# Mutating a nanobody against Immunity protein 50

The target is Immunity protein 50 of a polymorphic toxin system from the Rhizobium/Agrobacterium group. The site consists mainly of a loop near its N terminus, plus a strand and the following loop near its C terminus.

Target sequence: MKAVAEKLVWTDADFADMGWHDAQLYSISFPDDNHQIRLDIDYIFNWHWQNNHCLGWDVAPCDIIFQSVSDLRIDIDMRNNFPLCINDIRRSNKRATGTFTSWDYAVELDLGVIKFVATGYTQTLRQQPIFSNSQSLTHR

Starting binder, a 116-residue nanobody (VHH): QLQLVESGGGLVQAGGSLRLSCTASGSIFVIGWFRQGPGKEREFVAYIIWESGSTYYADSVKGRFTISRDNAKNTLYLQMNSLKSEDTAVYYCAAVGLSDLSLQVWGKGTRVTVSS

Computed backbone of the complex, before any changes:
């Protein structure tokens, strides 16, 4: 809760403390000369439980930018189901080559998956988290 | 070892304006302003992503404060207009540098007092 008020950037060093389940995904940028992928998401920072009921969520619009991306594969079948929801972001197969460390990343979605290799990521807020009775923000 | 030095704080009458500066000693990924009022927790004010120039503001300051940067001087600015007594606080610059994206550094702060 308060960590968000004072922290500007989350990285792959924070991976074990981050959870993307139920985050809505609004867009993905394709890599260009910078070899980056940007995901536009509504990240859930906190679930407010009382008596076995979730009363609401602290949600913020975030950008996740993955660095040094290669081997990008996108397999998504949305048809008319908008927006996409992230089930989880997983990583495996840590590799160290010289000064670089990379992982295989899988962004698992309700309607597909995005897979790639990356050396890390940054996640930044576009707004401070607000309490909401929805897991996603309105007025996107 | 990114270092931040704030300046520009002072005493100003309500409705007035003040400009804060924060000079950084190294390459910046993201940099912004936080503030801590008397008896309050430190709160976000505004920040900018250095490369893109994208800016973000707390709702309490939108339309009154403007964050900007000067790439040549490696300096962040906060232009504060239409100041209110509730803007009284110590204003802190905070940044994450390109050399270590996991490390957020803070300046020592600059005091702003808004009198009625």
């Amino acid at each position: 809760m308060k960590a968000v008020a004072e922290k500007l950037v989350w990285t792959d060093a924070d991976f074990a403390d981050m959870g993307w389940h139920d985050a809505q995904l609004y867009s993905i940028s394709f890599p260009d000369d910078n070899h980056q992928i940007r995901l536009d998401i509504d990240y859930i920072f906190n679930w407010h439980w009382q008596n076995n009921h979730c009363l609401g969520w602290d949600v913020a619009p975030c950008d996740i930018i993955f660095q040094s991306v290669s081997d990008l594969r996108i397999d998504i079948d949305m048809r008319n189901n908008f927006p996409l929801c992230i089930n989880d972001i997983r990583r495996s197969n840590k590799r160290a080559t010289g000064t670089f460390t990379s992982w295989d990343y899988a962004v698992e979605l309700d309607l597909g998956v995005i897979k790639f290799v990356a050396t890390g990521y940054t996640q930044t807020l576009r707004q401070q988290p607000i309490f909401s009775n929805s897991q996603s923000l309105t007025h996107r | 070892q990114l270092q931040l030095v704030e300046s520009g704080g002072g005493l100003v009458q309500a409705g007035g304006s003040l400009r804060l500066s924060c000079t950084a000693s190294g390459s910046i990924f993201v940099i912004g302003w936080f503030r801590q009022g008397p008896g309050k927790e430190r709160e976000f004010v505004a920040y900018i992503i250095w490369e893109s120039g994208s800016t973000y503001y707390a709702d309490s300051v939108k339309g009154r404060f403007t964050i900007s940067r000067d790439n040549a001087k490696n300096t962040l600015y906060l232009q504060m207009n239409s100041l209110k007594s509730e803007d009284t606080a110590v204003y802190y610059c905070a940044a994450v540098g390109l050399s270590d994206l996991s490390l957020q550094v803070w300046g020592k702060g600059t005091r702003v007092t808004v009198s009625s």

Numbering is sequential along each chain, with no antibody scheme. Every structure and binding effect described here is predicted by computation, not measured.

At the start, binder V30 and F34 rest against target L8, while binder F29, V30 and V96 meet target V9. Binder Q104 hydrogen bonds to this loop's backbone, and binder R42 forms a salt bridge with target E6. Binder Y47, Y56 and F44 reach target L125, R126 and Q128, respectively.

## Around target L8 and the L125–Q128 stretch

With Y56F on the binder, predicted binding is about level with the starting design. Either ring lies against target R126, so the tyrosine hydroxyl seems to add little. Y56 stays.

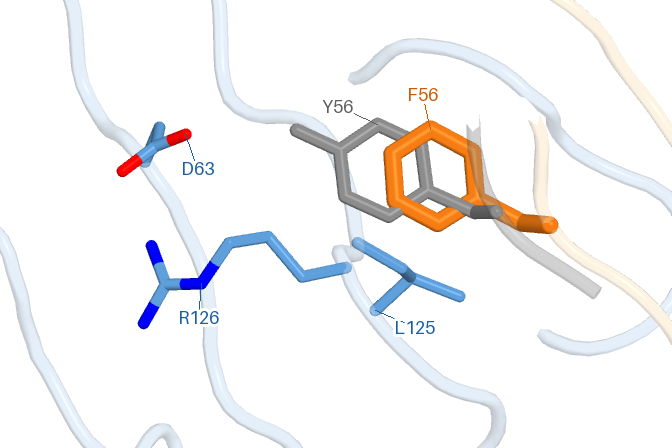
Binder Y56F beside target D63, L125 and R126, with the old side chain gray, the new one orange and target residues blue. Each close-up shows one of several predicted models, with close polar atoms joined by dashes; the discussion ignores those that don't recur across predictions.

According to the prediction, Y47D makes the binder far worse at holding the target. The tyrosine touches target L8 and hydrogen bonds to the backbone of target L125, whereas the aspartate variant cannot be placed reliably. Burying a negative charge beside a leucine is a likely cost. The mutation is dropped.

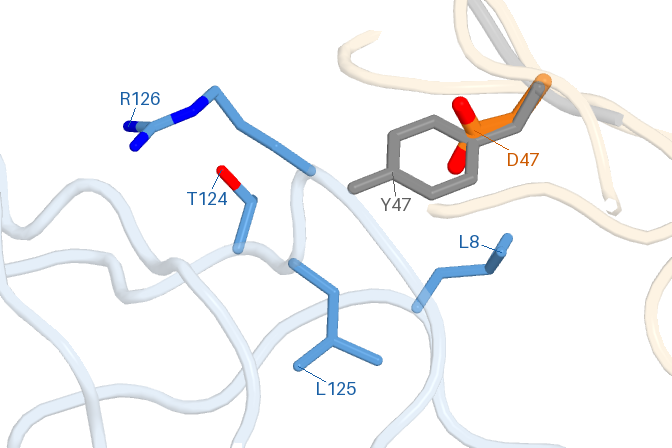
Binder Y47D with target L8, T124, L125 and R126.

G32I and S102T together give much weaker predicted binding than the best design so far. Binder G32 only grazes target L8, as binder S102 does target T11, and the double mutant finds no convincing fit. Isoleucine may crowd L8 where glycine leaves room, but this step cannot separate the two mutations. Neither is kept.

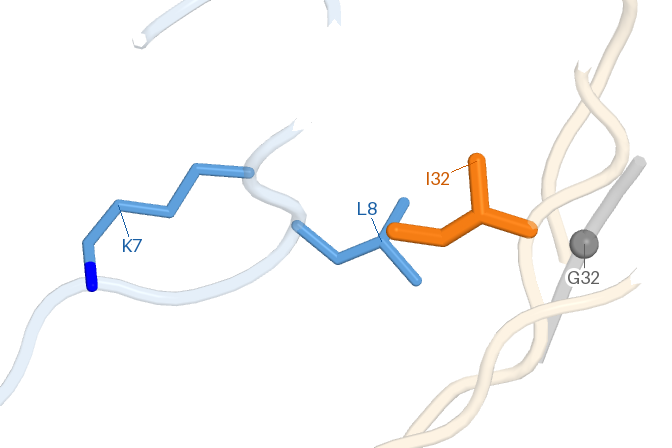
Binder G32I, laid onto the earlier design's pose, with target K7 and L8.

Computationally, the binder carrying V30I and Y56M binds more favorably and becomes the best design so far. Binder I30 keeps the valine's contact with target L8, though not with V9 in this model. Where binder Y56 meets only target R126, M56 lies along L125, R126, Q127 and Q128. A flexible methionine may follow this stretch better than a rigid ring, but neither mutation is tested alone, so the credit belongs to the pair.

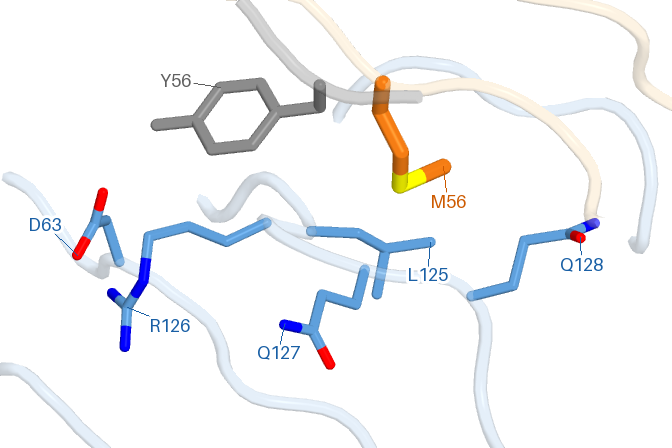
Binder Y56M with target D63 and L125 through Q128.

If you make V96L in this binder, predicted binding falls sharply. The valine sits against target V9, and with leucine the complex has no dependable arrangement. Both are hydrophobic, so leucine's longer reach and different branching are the likely trouble. V96 stays.

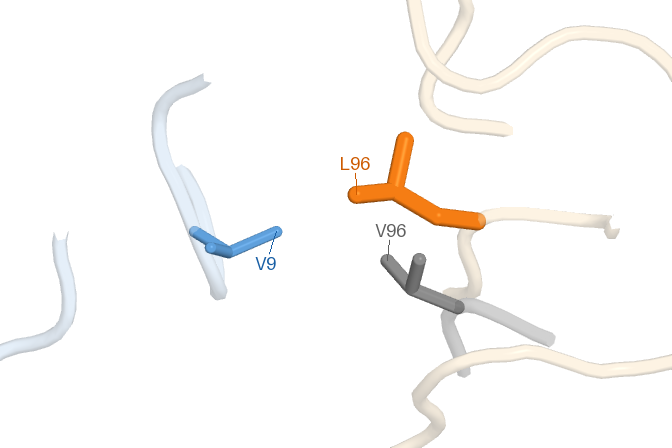
Binder V96L next to target V9.

## The edges at target T11–A13 and T124

S102Y on the binder leaves predicted binding about flat against the best design so far. The serine only brushes target T11 and A13, while the tyrosine covers T11, D12 and A13 and hydrogen bonds to D12. The contacts don't explain why this brings no gain, and the mutation is not carried forward.

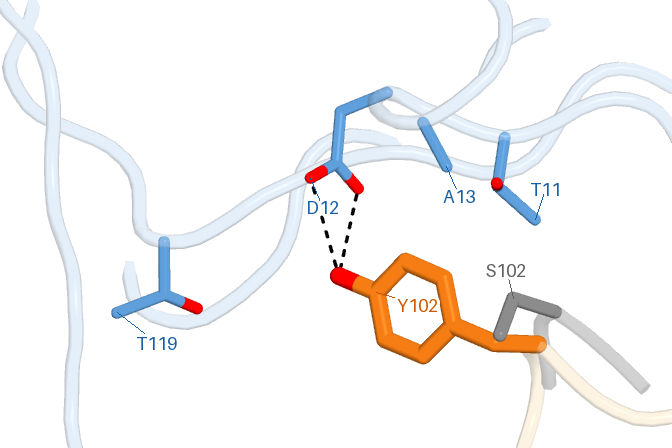
Binder S102Y with target T11, D12, A13 and T119.

The prediction has I49K making the binder better at holding the target. The isoleucine has no consistent partner, but the lysine lies against target T124 and hydrogen bonds to it. Its long chain and terminal amine seem to suit this polar patch, which also includes the acidic target D63. K49 joins I30 and M56 in the best design so far.

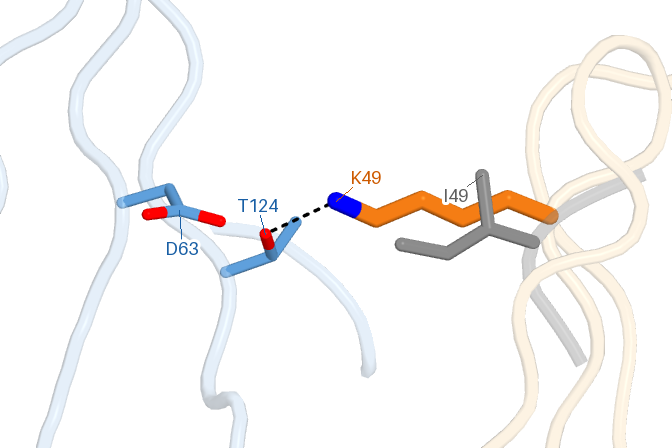
Binder I49K with target D63 and T124.

## Along the target's E6–V9 loop

Against the best design so far, I30Q is predicted to bind far more weakly. In the current model, binder I30 touches both target L8 and V9, while the glutamine variant has no trustworthy placement. A polar amide is probably a poor cover for those two hydrophobic side chains. I30 stays.

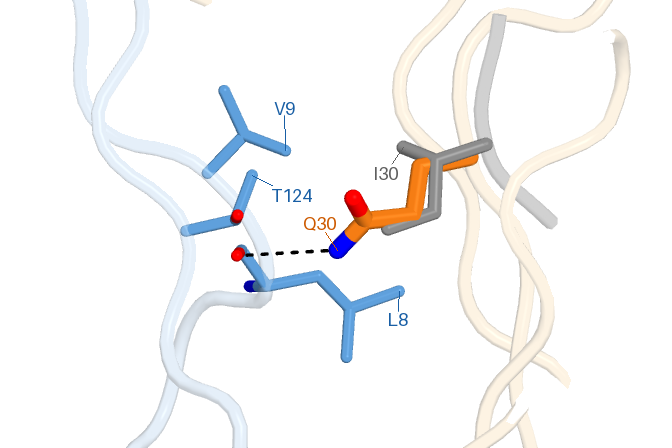
Binder I30Q with target L8, V9 and T124.

In the computation, the binder carrying A95T binds much less favorably than the best design so far. The alanine makes only glancing contact with target L8, and the mutant settles into no clear complex. So little contact doesn't explain the loss, though a bulkier, branched residue might disturb the nanobody's own packing. The mutation is discarded.

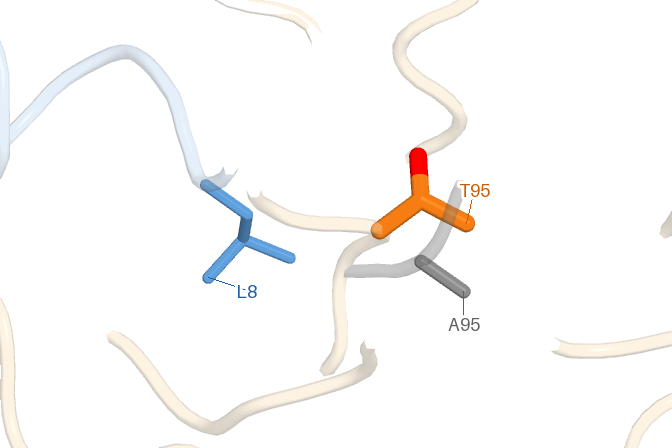
Binder A95T, laid onto the earlier design's pose, with target L8.

Make Q104V, and modelled binding drops steeply. The glutamine hydrogen bonds to the backbone of target E6 and L8 and leans on K7 and L8. Valine's short side chain cannot form hydrogen bonds, which may be why this variant has no reliable fit. Q104 is retained.

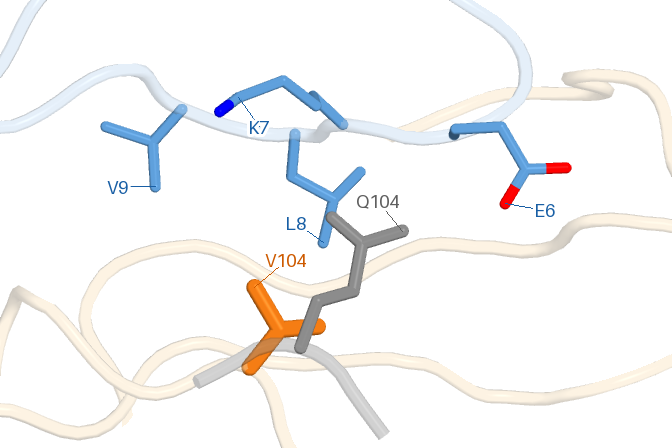
Binder Q104V with target E6, K7, L8 and V9.

With Y47N on the binder, predicted binding goes up relative to the best design so far. The asparagine still touches target L8 but gives up the tyrosine's hydrogen bond to the backbone of target L125. Elsewhere, binder F29 gains contact with target T124, and binder L101 with target T122. A smaller side chain may let the binder settle closer to that strand. Aspartate is similar in size, so its earlier loss suggests that neutrality matters, although that step uses a different background. N47 is carried forward.

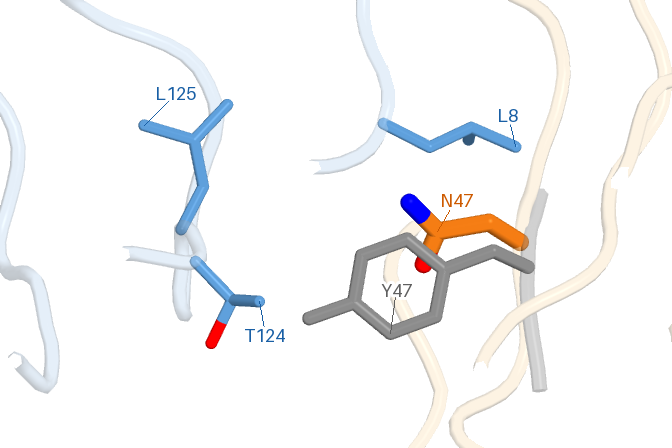
Binder Y47N with target L8, T124 and L125.

Q104D is predicted to leave the binder far worse at holding the target. The glutamine's backbone hydrogen bonds disappear, and aspartate makes no lasting contact in their place. Target E6 also loses its packing and salt bridge with binder R42, along with its contact with binder W106. Aspartate is shorter, has no side-chain donor and may repel E6. It is not kept.

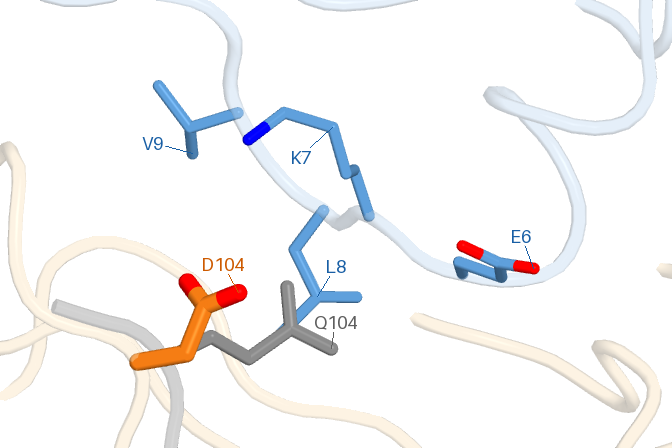
Binder Q104D beside target E6 through V9.

V96M comes out much weaker in computed binding than the best design so far. The valine's contact with target V9 gives way to a complex that cannot be modelled with confidence. As with leucine, the extra length probably doesn't fit, even in a flexible chain. V96 stays.

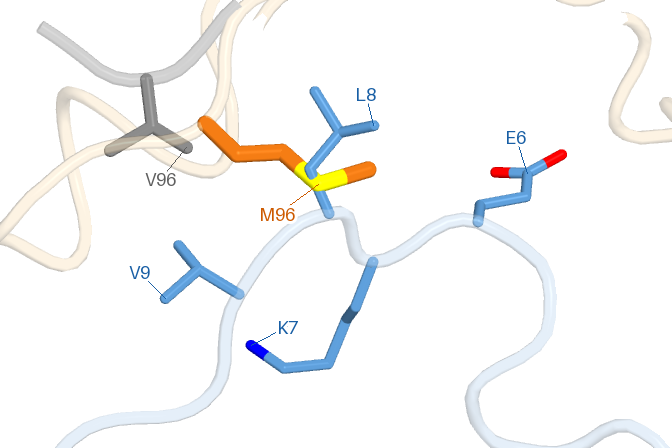
Binder V96M, laid onto the earlier design's pose, with target E6 through V9.

Computationally, the binder carrying N47L and V96I compares very unfavorably with the best design so far. Binder L47 still meets target L8, and binder I96 still meets target V9. The losses lie elsewhere: binder F29 leaves target T124, binder L101 leaves target T122, and binder K49 loses the salt bridge it has by now with target D63. Added bulk may shift the binder off the strand, but either mutation could be responsible. Both are dropped.

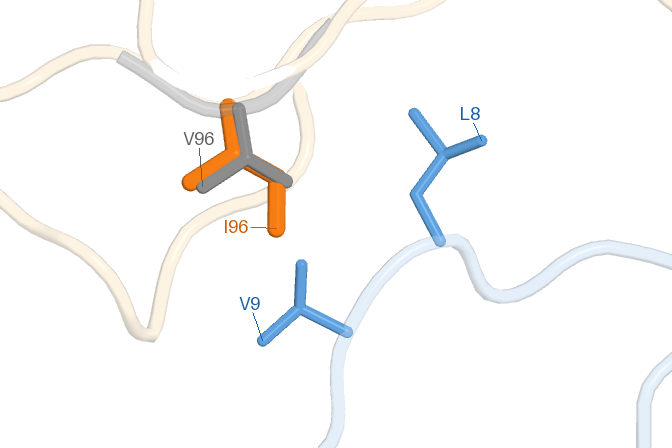
Binder V96I with target L8 and V9.

If you make A94V, predicted binding stays roughly put. The valine presses on target L8, which the alanine hardly reaches, but binder F34 and N47 both lose their contact with L8. This looks like an even trade around one side chain, and A94 remains.

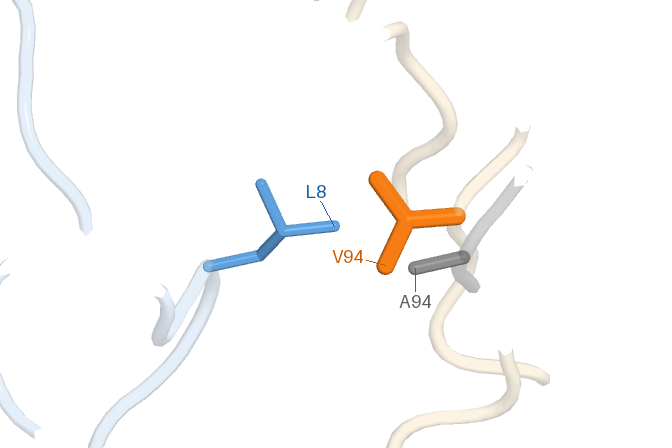
Binder A94V next to target L8.

Q104W on the binder sends predicted binding far below the best design so far. The glutamine's hydrogen bonds to the backbone of target E6 and L8 are replaced by no well-defined binding mode. A bulky indole presumably cannot stand in for a slim amide that both donates and accepts hydrogen bonds. Q104 stays.

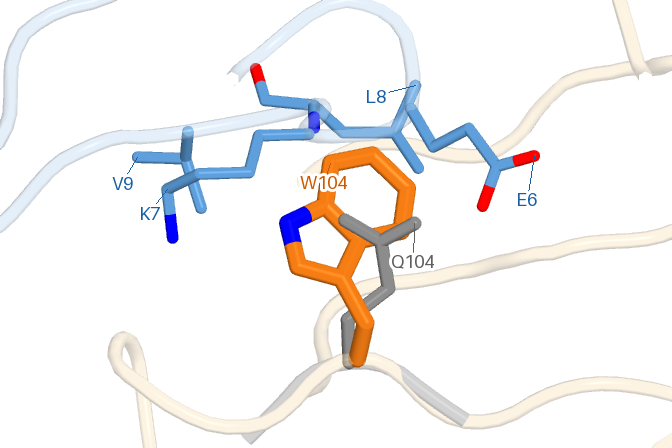
Binder Q104W with target E6, K7, L8 and V9.

## The whole interface

The best design overall carries V30I, Y47N, I49K and Y56M. It is predicted to bind far better than the start, and its interface is modelled with confidence.

Final sequence: QLQLVESGGGLVQAGGSLRLSCTASGSIFIIGWFRQGPGKEREFVANIKWESGSTMYADSVKGRFTISRDNAKNTLYLQMNSLKSEDTAVYYCAAVGLSDLSLQVWGKGTRVTVSS

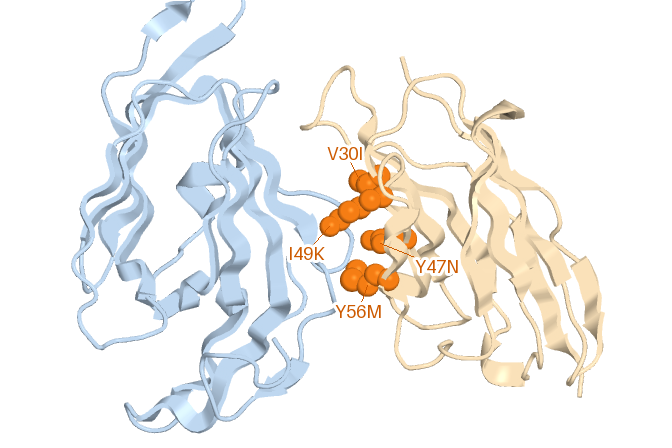
The final complex, with the target pale blue, the binder pale orange and side chains that differ from the start as orange spheres.

On the target's E6–V9 loop, the predictions favor a close hydrophobic fit backed by polar contacts. Keep glutamine at binder 104 for the backbone hydrogen bonds, valine at 96 against target V9, and an aliphatic residue such as isoleucine at 30 against target L8. Binder F34, R42 and W106 surround target E6, although no step tests them.

Toward the target's T122–Q128 stretch, they favor lysine at binder 49 to reach target T124 and D63, and a small, neutral asparagine at 47, with which binder F29 and L101 gain contact with the strand. Methionine at binder 56 spans target L125–Q128 and is supported as a pair with I30.

The predictions argue against aspartate at binder 47, glutamine at 30, longer side chains at 96, threonine at 95, and valine, aspartate or tryptophan at 104. They also disfavor G32I with S102T, and N47L with V96I. Extra contact alone, as with tyrosine at binder 102, brings no predicted gain.